The target is UPF0235 protein GX536_01095 from an Actinomycetes bacterium.

Target sequence: MYKGAPAVGVRVSPGAKQSRVQGTIGGKLKVRVAAPPEAGRANAAVLSLMAAQLGLHVSSLDIVAGSSSRDKVIAFRGIDTAGLRMRLAEVVKEAGSSG

Starting antibody Fv, numbered sequentially along each chain: VH: EVQLVESGGGLVQPGGSLRLSCAASGFDFRGGNIHWVRQAPGKGLEWVARIVIISGQTRYADSVKGRFTISADTSKNTAYLQMNSLRAEDTAVYYCSRFLLGPGSGFDVWGQGTLVTVSS VL: DIQMTQSPSSLSASVGDRVTITCRASQDITNFLAWYQQKPGKAPKLLIYSASNLESGVPSRFSGSRSGTDFTLTISSLQPEDFATYYCQQVLKLPATFGQGTKVEIK

Here is the predicted structure of the unmutated complex.
């Protein structure tokens, strides 16, 4: 939780051809983004991917830690912890099956 | 104004093909996810397919897997449903819709629908 | 897949009546439930999101509630424009399944 909003650790690989969730690594969500490695561009791409995948407005997401790091923490407004966990489980399952 | 407009419906014989279009305006199409929902005449609503535009990831109802393909062209702000090997039970009005979670959440924007009739 | 069992399939009521429509989910969906109104020849219209929150522009006579996996749409005082079919939908998992619908007819 971060200021009352649930939050998720995310490991980001920039410079991909297409943004997508890849699965999990070390209790974090593993993602790749179609953005250059500059932190501002990669950060925007991570937020856009996660918002689209979860069906949230991108304005409901914030990077609350690790803005200059591959290891980021994203907070999600407008969804509770149980709801986020359940939606993320579906996203991870989808990543495992979309070879 | 947020809008979705379907097109491409029509009459087709069993085993035939059609491609439906869902033209979007008034919102960030690239950041969205688009769903197709159908309604057989006099029947309820059935979820059909979804694409996450950014990632290209797709999901399908079991009733259409292997026959239908959802896709998107961001340069045209348009999603498509390619329907192959059509059957009589695919006869329905096909709606496209946008899903958002949170305030204003759910399938908040729908097109007017396009009718697909599969008949000999 | 998550099954949504909606009841009744139809009902008749008079203007001013309180109308209650129920849905039961086959497994826990938390508050990931929406209610829609659909009039003949039109696309569905979102009424209630997150089980109990009123969509913007929807009259306050509509309300939603949740008890476990049981969900209720209530129209507190039925109006002539409320003649329609109502659907619930779970939006937690794909396929995002709908209830069978409830046709509300005004006497």

All structures and binding effects described here are predicted by computation, and none is measured.

## Step 1: Heavy 54 and 55

Do heavy Ile54Val and Ser55Lys favour binding or disfavour it?

Prediction: They strongly disfavour it. In the starting design, our first incumbent, these CDR-H2 residues meet the target directly: Ile54 lies against its helical Ser48, Leu49 and Ala52, while the Ser55 backbone hydrogen-bonds to its Gln18. The variant has no reliable pose, so lost packing and crowding by lysine are only possible explanations.

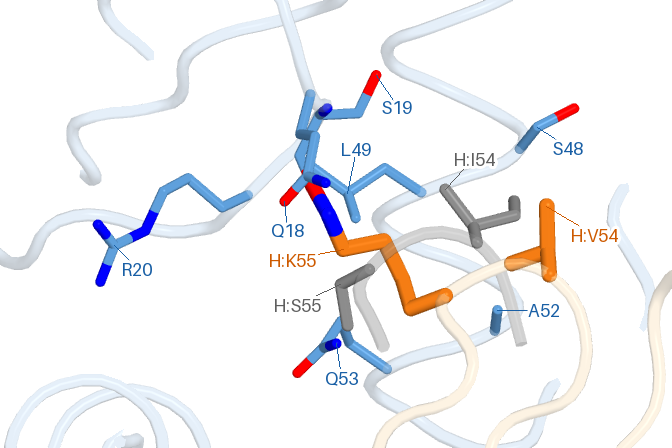
Heavy Ile54Val and Ser55Lys near target Gln18, Leu49 and Ala52, with old side chains gray, new ones orange and target residues blue. Throughout, dashed lines are the polar contacts of just the one model drawn; some don't hold up in repeat predictions, and the text doesn't count them.

## Step 2: Heavy 57, light 30 and 93

Would heavy Gln57Ala with light Thr30Leu and Lys93Arg bind better or worse than the incumbent?

Prediction: About the same. In CDR-H2, alanine gives up glutamine's packing against target Arg20. Light Leu30 in CDR-L1 reaches target Ala82 as well as Met86, and light Arg93 in CDR-L3 adds a salt bridge to target Glu90. Gains and losses may cancel, and the incumbent stays.

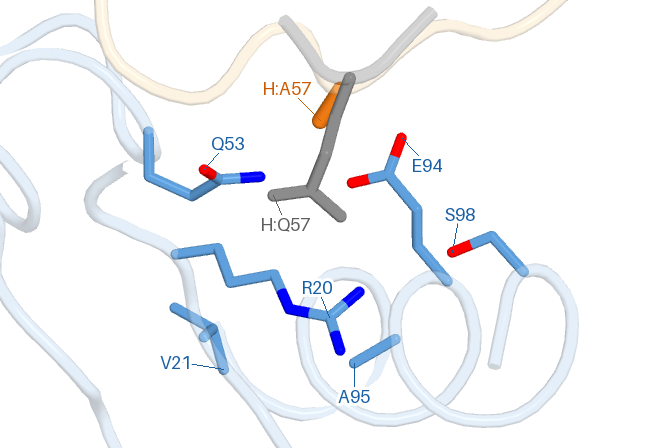
Heavy Gln57Ala near target Arg20, Gln53 and Glu94.

## Step 3: Heavy 33 and 56

Would heavy Asn33Gln and Gly56Arg be a gain or a loss for binding?

Prediction: A gain, and both carry forward. In CDR-H1, asparagine hydrogen-bonds to the backbone of target Ala52; the longer glutamine also reaches that of Gln53. Heavy 56 only grazes target Gln18 either way, while heavy Ser55 trades its bond to Gln18 for one to Gln53. Glutamine's reach may help, but neither mutation is tested alone.

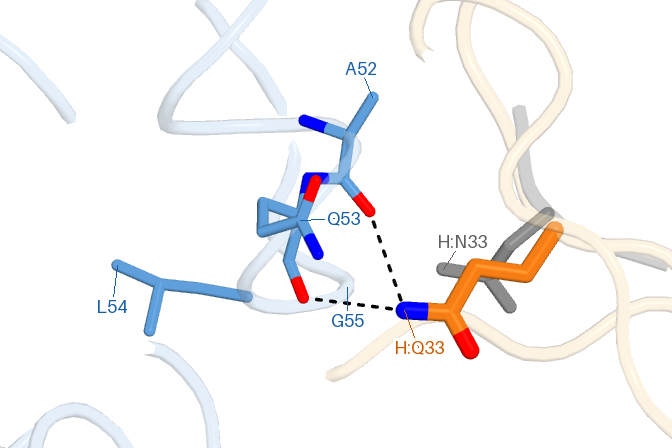
Heavy Asn33Gln beside target Ala52 and Gln53.

## Step 4: Light 30 and 93

Is the light Thr30Leu and Lys93Arg variant a stronger or weaker binder than the incumbent?

Prediction: Neither, about on par. Leucine again extends the nonpolar contact from target Met86 to Ala82. Arginine rests against target Glu90 as lysine does, though here the salt bridge comes from heavy Arg59. The added contacts bring no clear benefit, and neither mutation is kept.

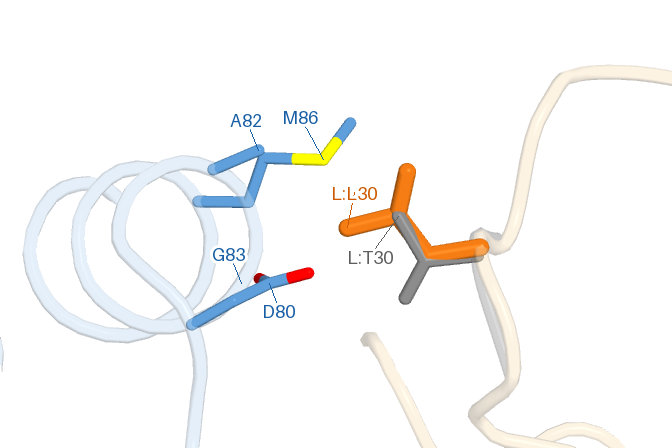
Light Thr30Leu beside target Ala82 and Met86.

## Step 5: Heavy 56 and light 92

After heavy Arg56Gln and light Leu92Pro, does the binder attach better than before?

Prediction: No, it attaches less well. Heavy 56 remains marginal to target Gln18. Light Pro92 keeps leucine's contact with target Met86 but loses the packing and backbone hydrogen bond to Arg87, and light Val91 loses its bond to that arginine too. Proline's ring plausibly bends CDR-L3 out of position.

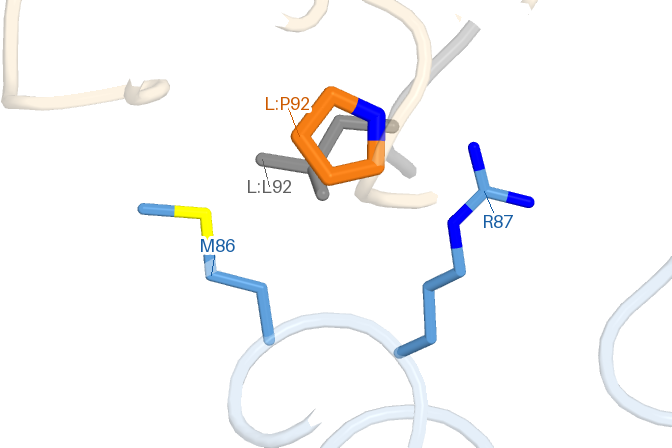
Light Leu92Pro beside target Met86 and Arg87.

## Step 6: Heavy 57, 102 and 105, light 93

Suppose heavy Gln57Ala, Gly102Val and Ser105Gly and light Lys93Arg were present. Would the binder be poorer?

Prediction: No, better, and all four join the incumbent. Light Arg93 and heavy Arg59 both form salt bridges with target Glu90. In CDR-H3, Val102 brushes target Gly55 and Leu56, position 105 still makes no lasting contact, and Leu101 gains packing and a backbone hydrogen bond with target His57. These gains may outweigh losses such as heavy Gln57's contacts with target Arg20 and Gln53, but the credit cannot be divided.

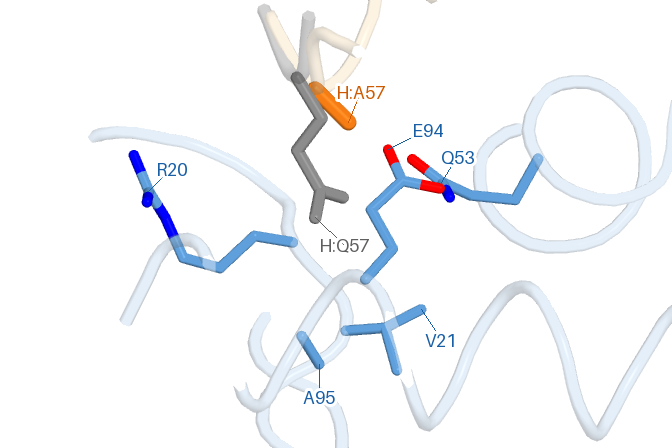
Heavy Gln57Ala near target Arg20, Gln53 and Glu94.

## Step 7: Heavy 55, 59 and 101, light 30

Do heavy Ser55Arg, Arg59His and Leu101Ile with light Thr30Arg favour binding or disfavour it?

Prediction: They disfavour it heavily, leaving no dependable pose. The original residues contact target Gln53, Glu90, the Gly55–His57 loop and Met86, respectively. Histidine largely removes a charge suited to glutamate, and the two arginines add bulk and charge at neutral contacts. Any of the four could be responsible.

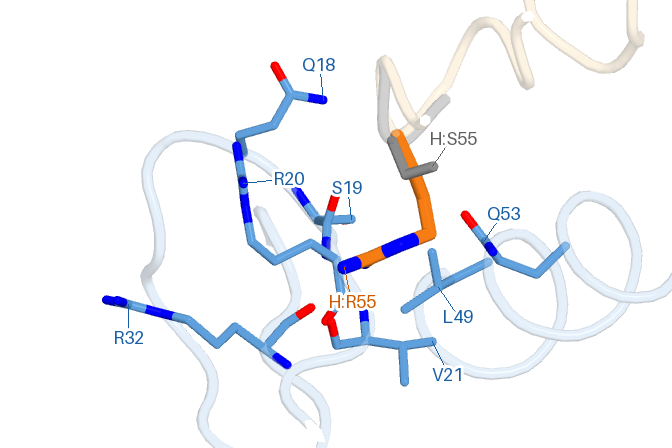
Heavy Ser55Arg laid onto the incumbent's pose near target Gln18, Arg20 and Gln53.

## Step 8: Heavy 56 and light 93

Would heavy Arg56Tyr with light Arg93Lys bind better or worse than the incumbent?

Prediction: Neither; about the same, so the incumbent stands. Tyrosine, like arginine, hardly meets target Gln18. Lysine loses the salt bridge to target Glu90 but still lies against it, suggesting that this particular bridge is dispensable.

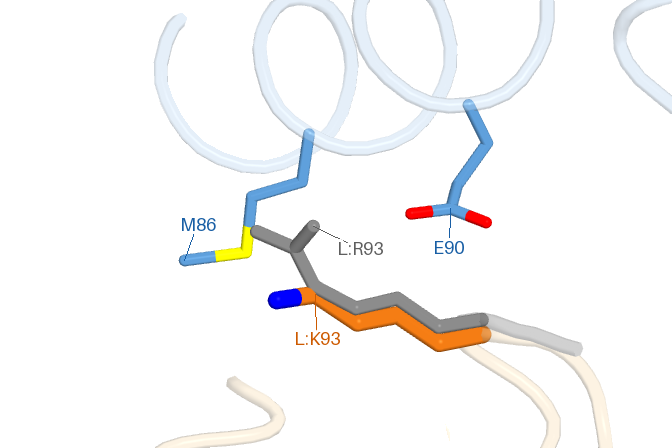
Light Arg93Lys near target Met86 and Glu90.

## Step 9: Heavy 52 and light 32

Would heavy Val52Thr and light Phe32Tyr be a gain or a loss?

Prediction: A large loss. Threonine in CDR-H2 keeps valine's contacts with target Ala52 and Gln53. Tyrosine in CDR-L1 keeps target Gly83 and Arg87 but loses Ile79. So small a change in contacts does not explain the drop. Each mutation introduces a hydroxyl, which may be costly to bury without a partner.

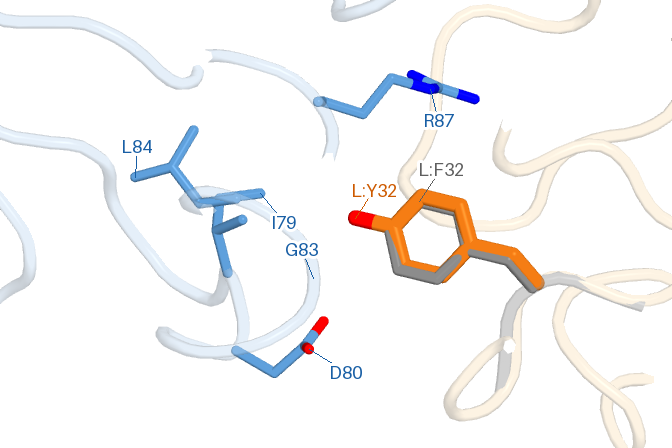
Light Phe32Tyr among target Ile79, Gly83 and Arg87.

## Step 10: Heavy 54, light 91 and 94

Is the variant with heavy Ile54Asp and light Val91Phe and Leu94Arg stronger or weaker?

Prediction: Far weaker, with no credible pose. Aspartate would put a charge where isoleucine covers target Ser48 and Leu49. In CDR-L3, phenylalanine might displace the Val91 backbone that bonds to target Arg87, while Leu94 only skims target Glu90 to begin with. The effects cannot be separated.

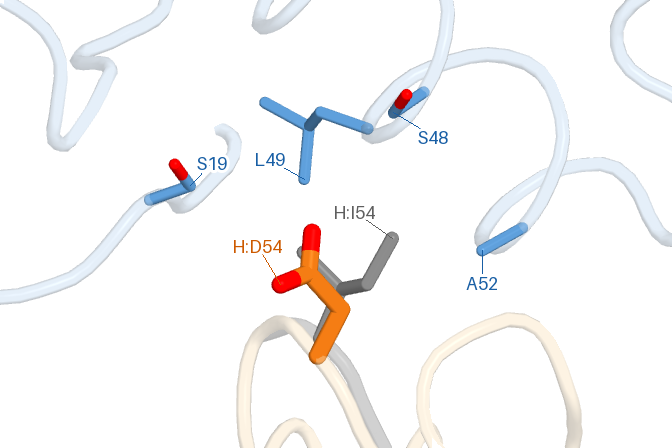
Heavy Ile54Asp laid onto the incumbent's pose beside target Ser48, Leu49 and Ala52.

## Step 11: Heavy 50 and 99, light 28

After heavy Arg50Glu and Phe99Ser and light Asp28Val, does the binder attach better?

Prediction: No, much less well, and its pose is uncertain. Heavy Arg50 in CDR-H2 forms a salt bridge with target Glu94, so reversing its charge probably creates repulsion. Serine also removes the CDR-H3 ring resting on target Gly55. Light Asp28 in CDR-L1 has only slight contact with target Met86 to lose.

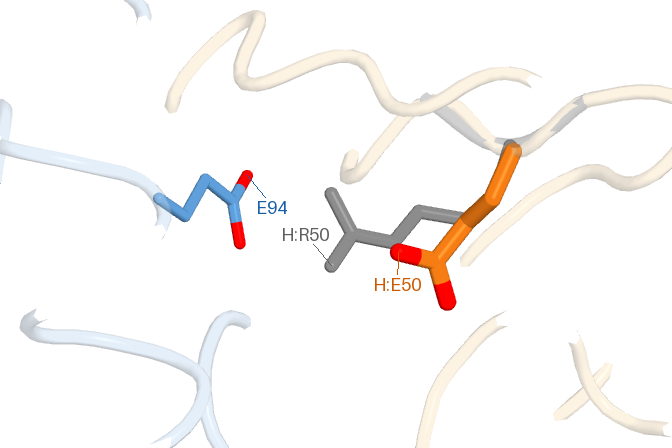
Heavy Arg50Glu laid onto the incumbent's pose opposite target Glu94.

## Step 12: Heavy 54 and light 93

Suppose heavy Ile54Ala and light Arg93Lys were present. Would the binder be poorer?

Prediction: Yes, poorer. Alanine retains the backbone hydrogen bond to target Gln18 but cannot reach Ser48 or Leu49. Lysine again drops the salt bridge to target Glu90. Since that mutation appears tolerated in step 8, the missing isoleucine packing is the likelier cause.

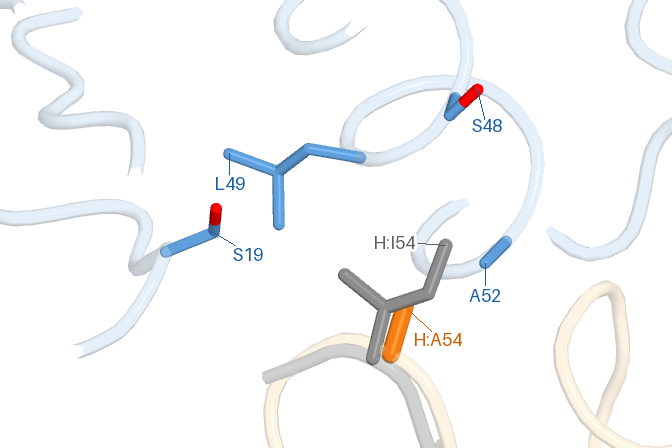
Heavy Ile54Ala beside target Ser48, Leu49 and Ala52.

## Step 13: Heavy 55, 59 and 101, light 32

Do heavy Ser55Thr, Arg59His and Leu101Gln with light Phe32Val favour binding or disfavour it?

Prediction: They disfavour it sharply. Heavy Thr55 adds packing on target Arg20 and Leu49, and heavy Gln101 adds a hydrogen bond to the target's Leu56 backbone. However, heavy His59 bonds to target Glu94 without the Glu90 salt bridge, and light Val32 loses phenylalanine's packing on target Ile79, Gly83 and Arg87. The new contacts apparently cannot replace the lost charge and nonpolar surface.

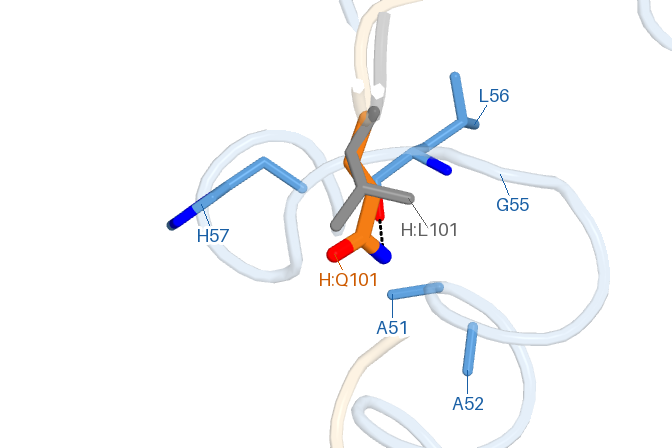
Heavy Leu101Gln against target Gly55, Leu56 and His57.

## Step 14: Heavy 54, 58 and 103, light 28

Would heavy Ile54Val, Thr58Phe and Pro103Gly with light Asp28Tyr bind better or worse than the incumbent?

Prediction: Worse. Heavy Val54 keeps target Leu49 but loses Ser48. In CDR-H3, Gly103 exchanges proline's packing on target Leu56 and Ile79 for a backbone bond to Gly78, and Leu101 slips off target His57. Heavy 58 and light 28 make little contact before or after. Reduced packing and a looser loop are plausible causes.

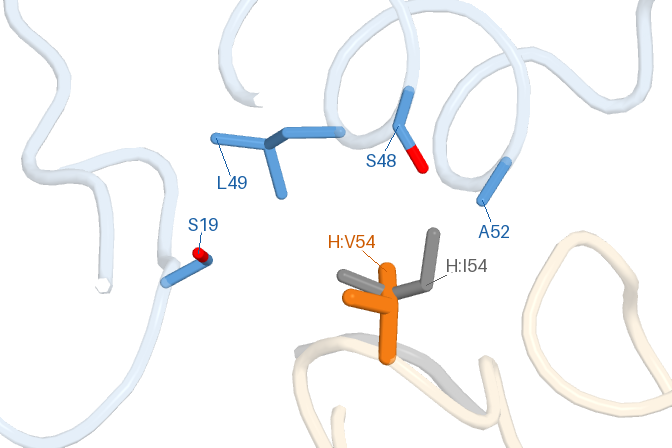
Heavy Ile54Val beside target Ser48, Leu49 and Ala52.

## Step 15: Heavy 53 and 99, light 30

Would heavy Ile53Pro and Phe99Leu with light Thr30Leu be a gain or a loss?

Prediction: A gain, and all three are kept. Light Leu30 adds target Ala82 to Met86, although this brings no clear benefit in steps 2 and 4. Heavy Leu99 touches target Gly55 less than phenylalanine does. Heavy 53 has no lasting target contact either way, but proline may shape CDR-H2, where Arg56 now hydrogen-bonds to target Gln18. The contacts leave the cause unsettled.

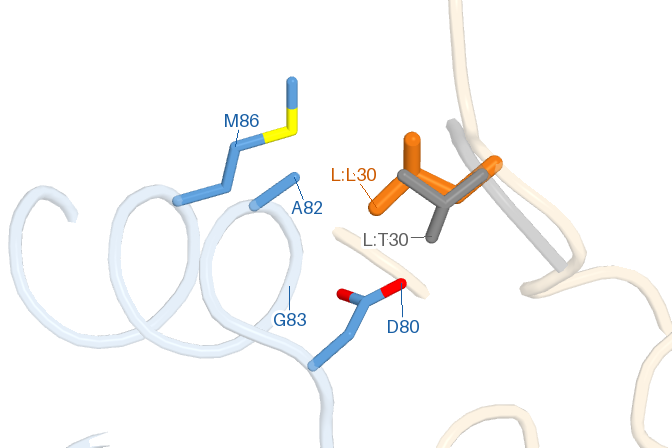
Light Thr30Leu beside target Ala82 and Met86.

## Step 16: Heavy 52 and 54

Is the heavy Val52Gln and Ile54Trp variant stronger or weaker than the incumbent?

Prediction: Much weaker. Tryptophan reaches more of the target, adding Ser19 and Ala45, but loses the backbone bond to Gln18. Glutamine loses valine's packing on target Gln53, and heavy Ser55 and Arg56 lose their hydrogen bonds. The larger side chains probably push CDR-H2 out of register.

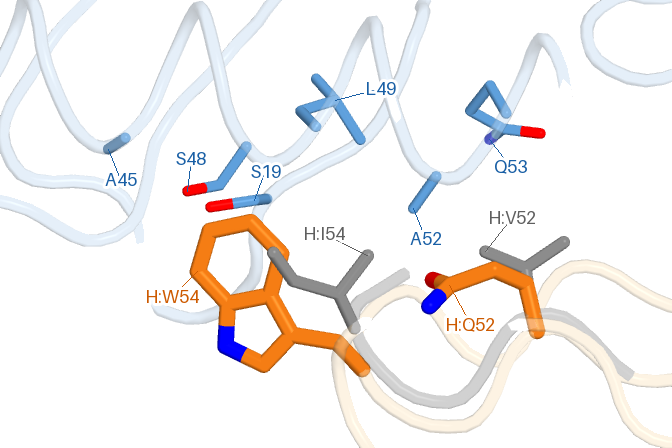
Heavy Ile54Trp and Val52Gln near target Ser19, Leu49, Ala52 and Gln53.

## Step 17: Heavy 52, 55 and 100

After heavy Val52His, Ser55Tyr and Leu100Ser, does the binder attach better?

Prediction: No, far less well, and the pose moves. Heavy Tyr55 spreads over target Ser19, Ser48, Leu49 and Ala52, bonding to Ser48 instead of Gln53. Heavy His52 loses target Gln53, and Ser100 in CDR-H3 gives up a faint contact with target Gly55. Heavy Gln33 and Ile54 lose their hydrogen bonds, suggesting that the new rings displace useful neighbours.

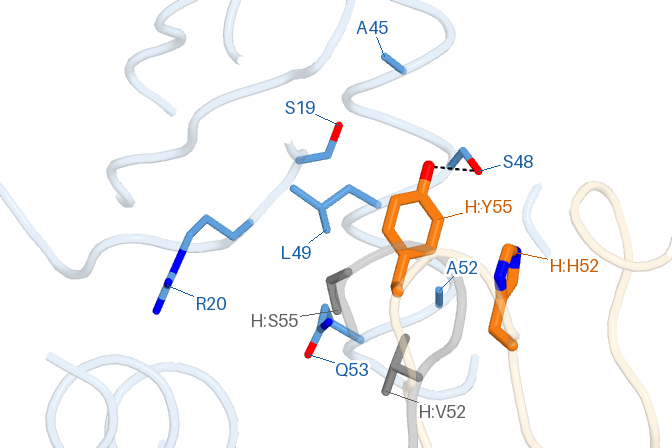
Heavy Ser55Tyr and Val52His near target Ser48, Leu49, Ala52 and Gln53.

## What the predictions favour

The best design comes from step 15. It combines the mutations of steps 3, 6 and 15, has a confidently modelled interface, and is predicted to bind far better than the start.

Final sequence: VH: EVQLVESGGGLVQPGGSLRLSCAASGFDFRGGQIHWVRQAPGKGLEWVARIVPISRATRYADSVKGRFTISADTSKNTAYLQMNSLRAEDTAVYYCSRLLLVPGGGFDVWGQGTLVTVSS VL: DIQMTQSPSSLSASVGDRVTITCRASQDILNFLAWYQQKPGKAPKLLIYSASNLESGVPSRFSGSRSGTDFTLTISSLQPEDFATYYCQQVLRLPATFGQGTKVEIK

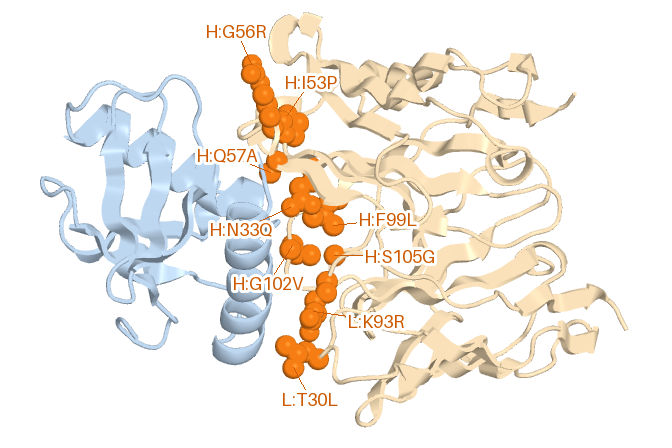
The final complex, with the target pale blue, the binder pale orange and side chains that differ from the start shown as orange spheres.

Against the target helix spanning Ser48 to Gln53, the predictions favour closely fitted nonpolar residues, heavy Val52 and Ile54, with small Ser55 and longer Gln33 supplying hydrogen bonds. Heavy Leu101 and Pro103 provide nonpolar cover for the target's Gly55–His57 loop and Ile79.

Along the target helix bearing Gly83 and Arg87, they favour light Phe32 and a backbone at light 91 and 92 positioned to bond to the arginine. Target Glu94 and Glu90 suit the positive charges of heavy Arg50 and Arg59. Light 93 appears to accept lysine or arginine, light 30 threonine or leucine, and heavy 56 tyrosine or arginine.

The changes to avoid are shrinking heavy 54, placing bulky or charged residues at heavy 52, 54 or 55, replacing light Phe32, putting proline at light 92, and removing the heavy arginines that face the target's glutamates. Each warning is inferred from mutations made in combination. Overall, the predictions favour close fit and complementary charge over simply touching more of the target.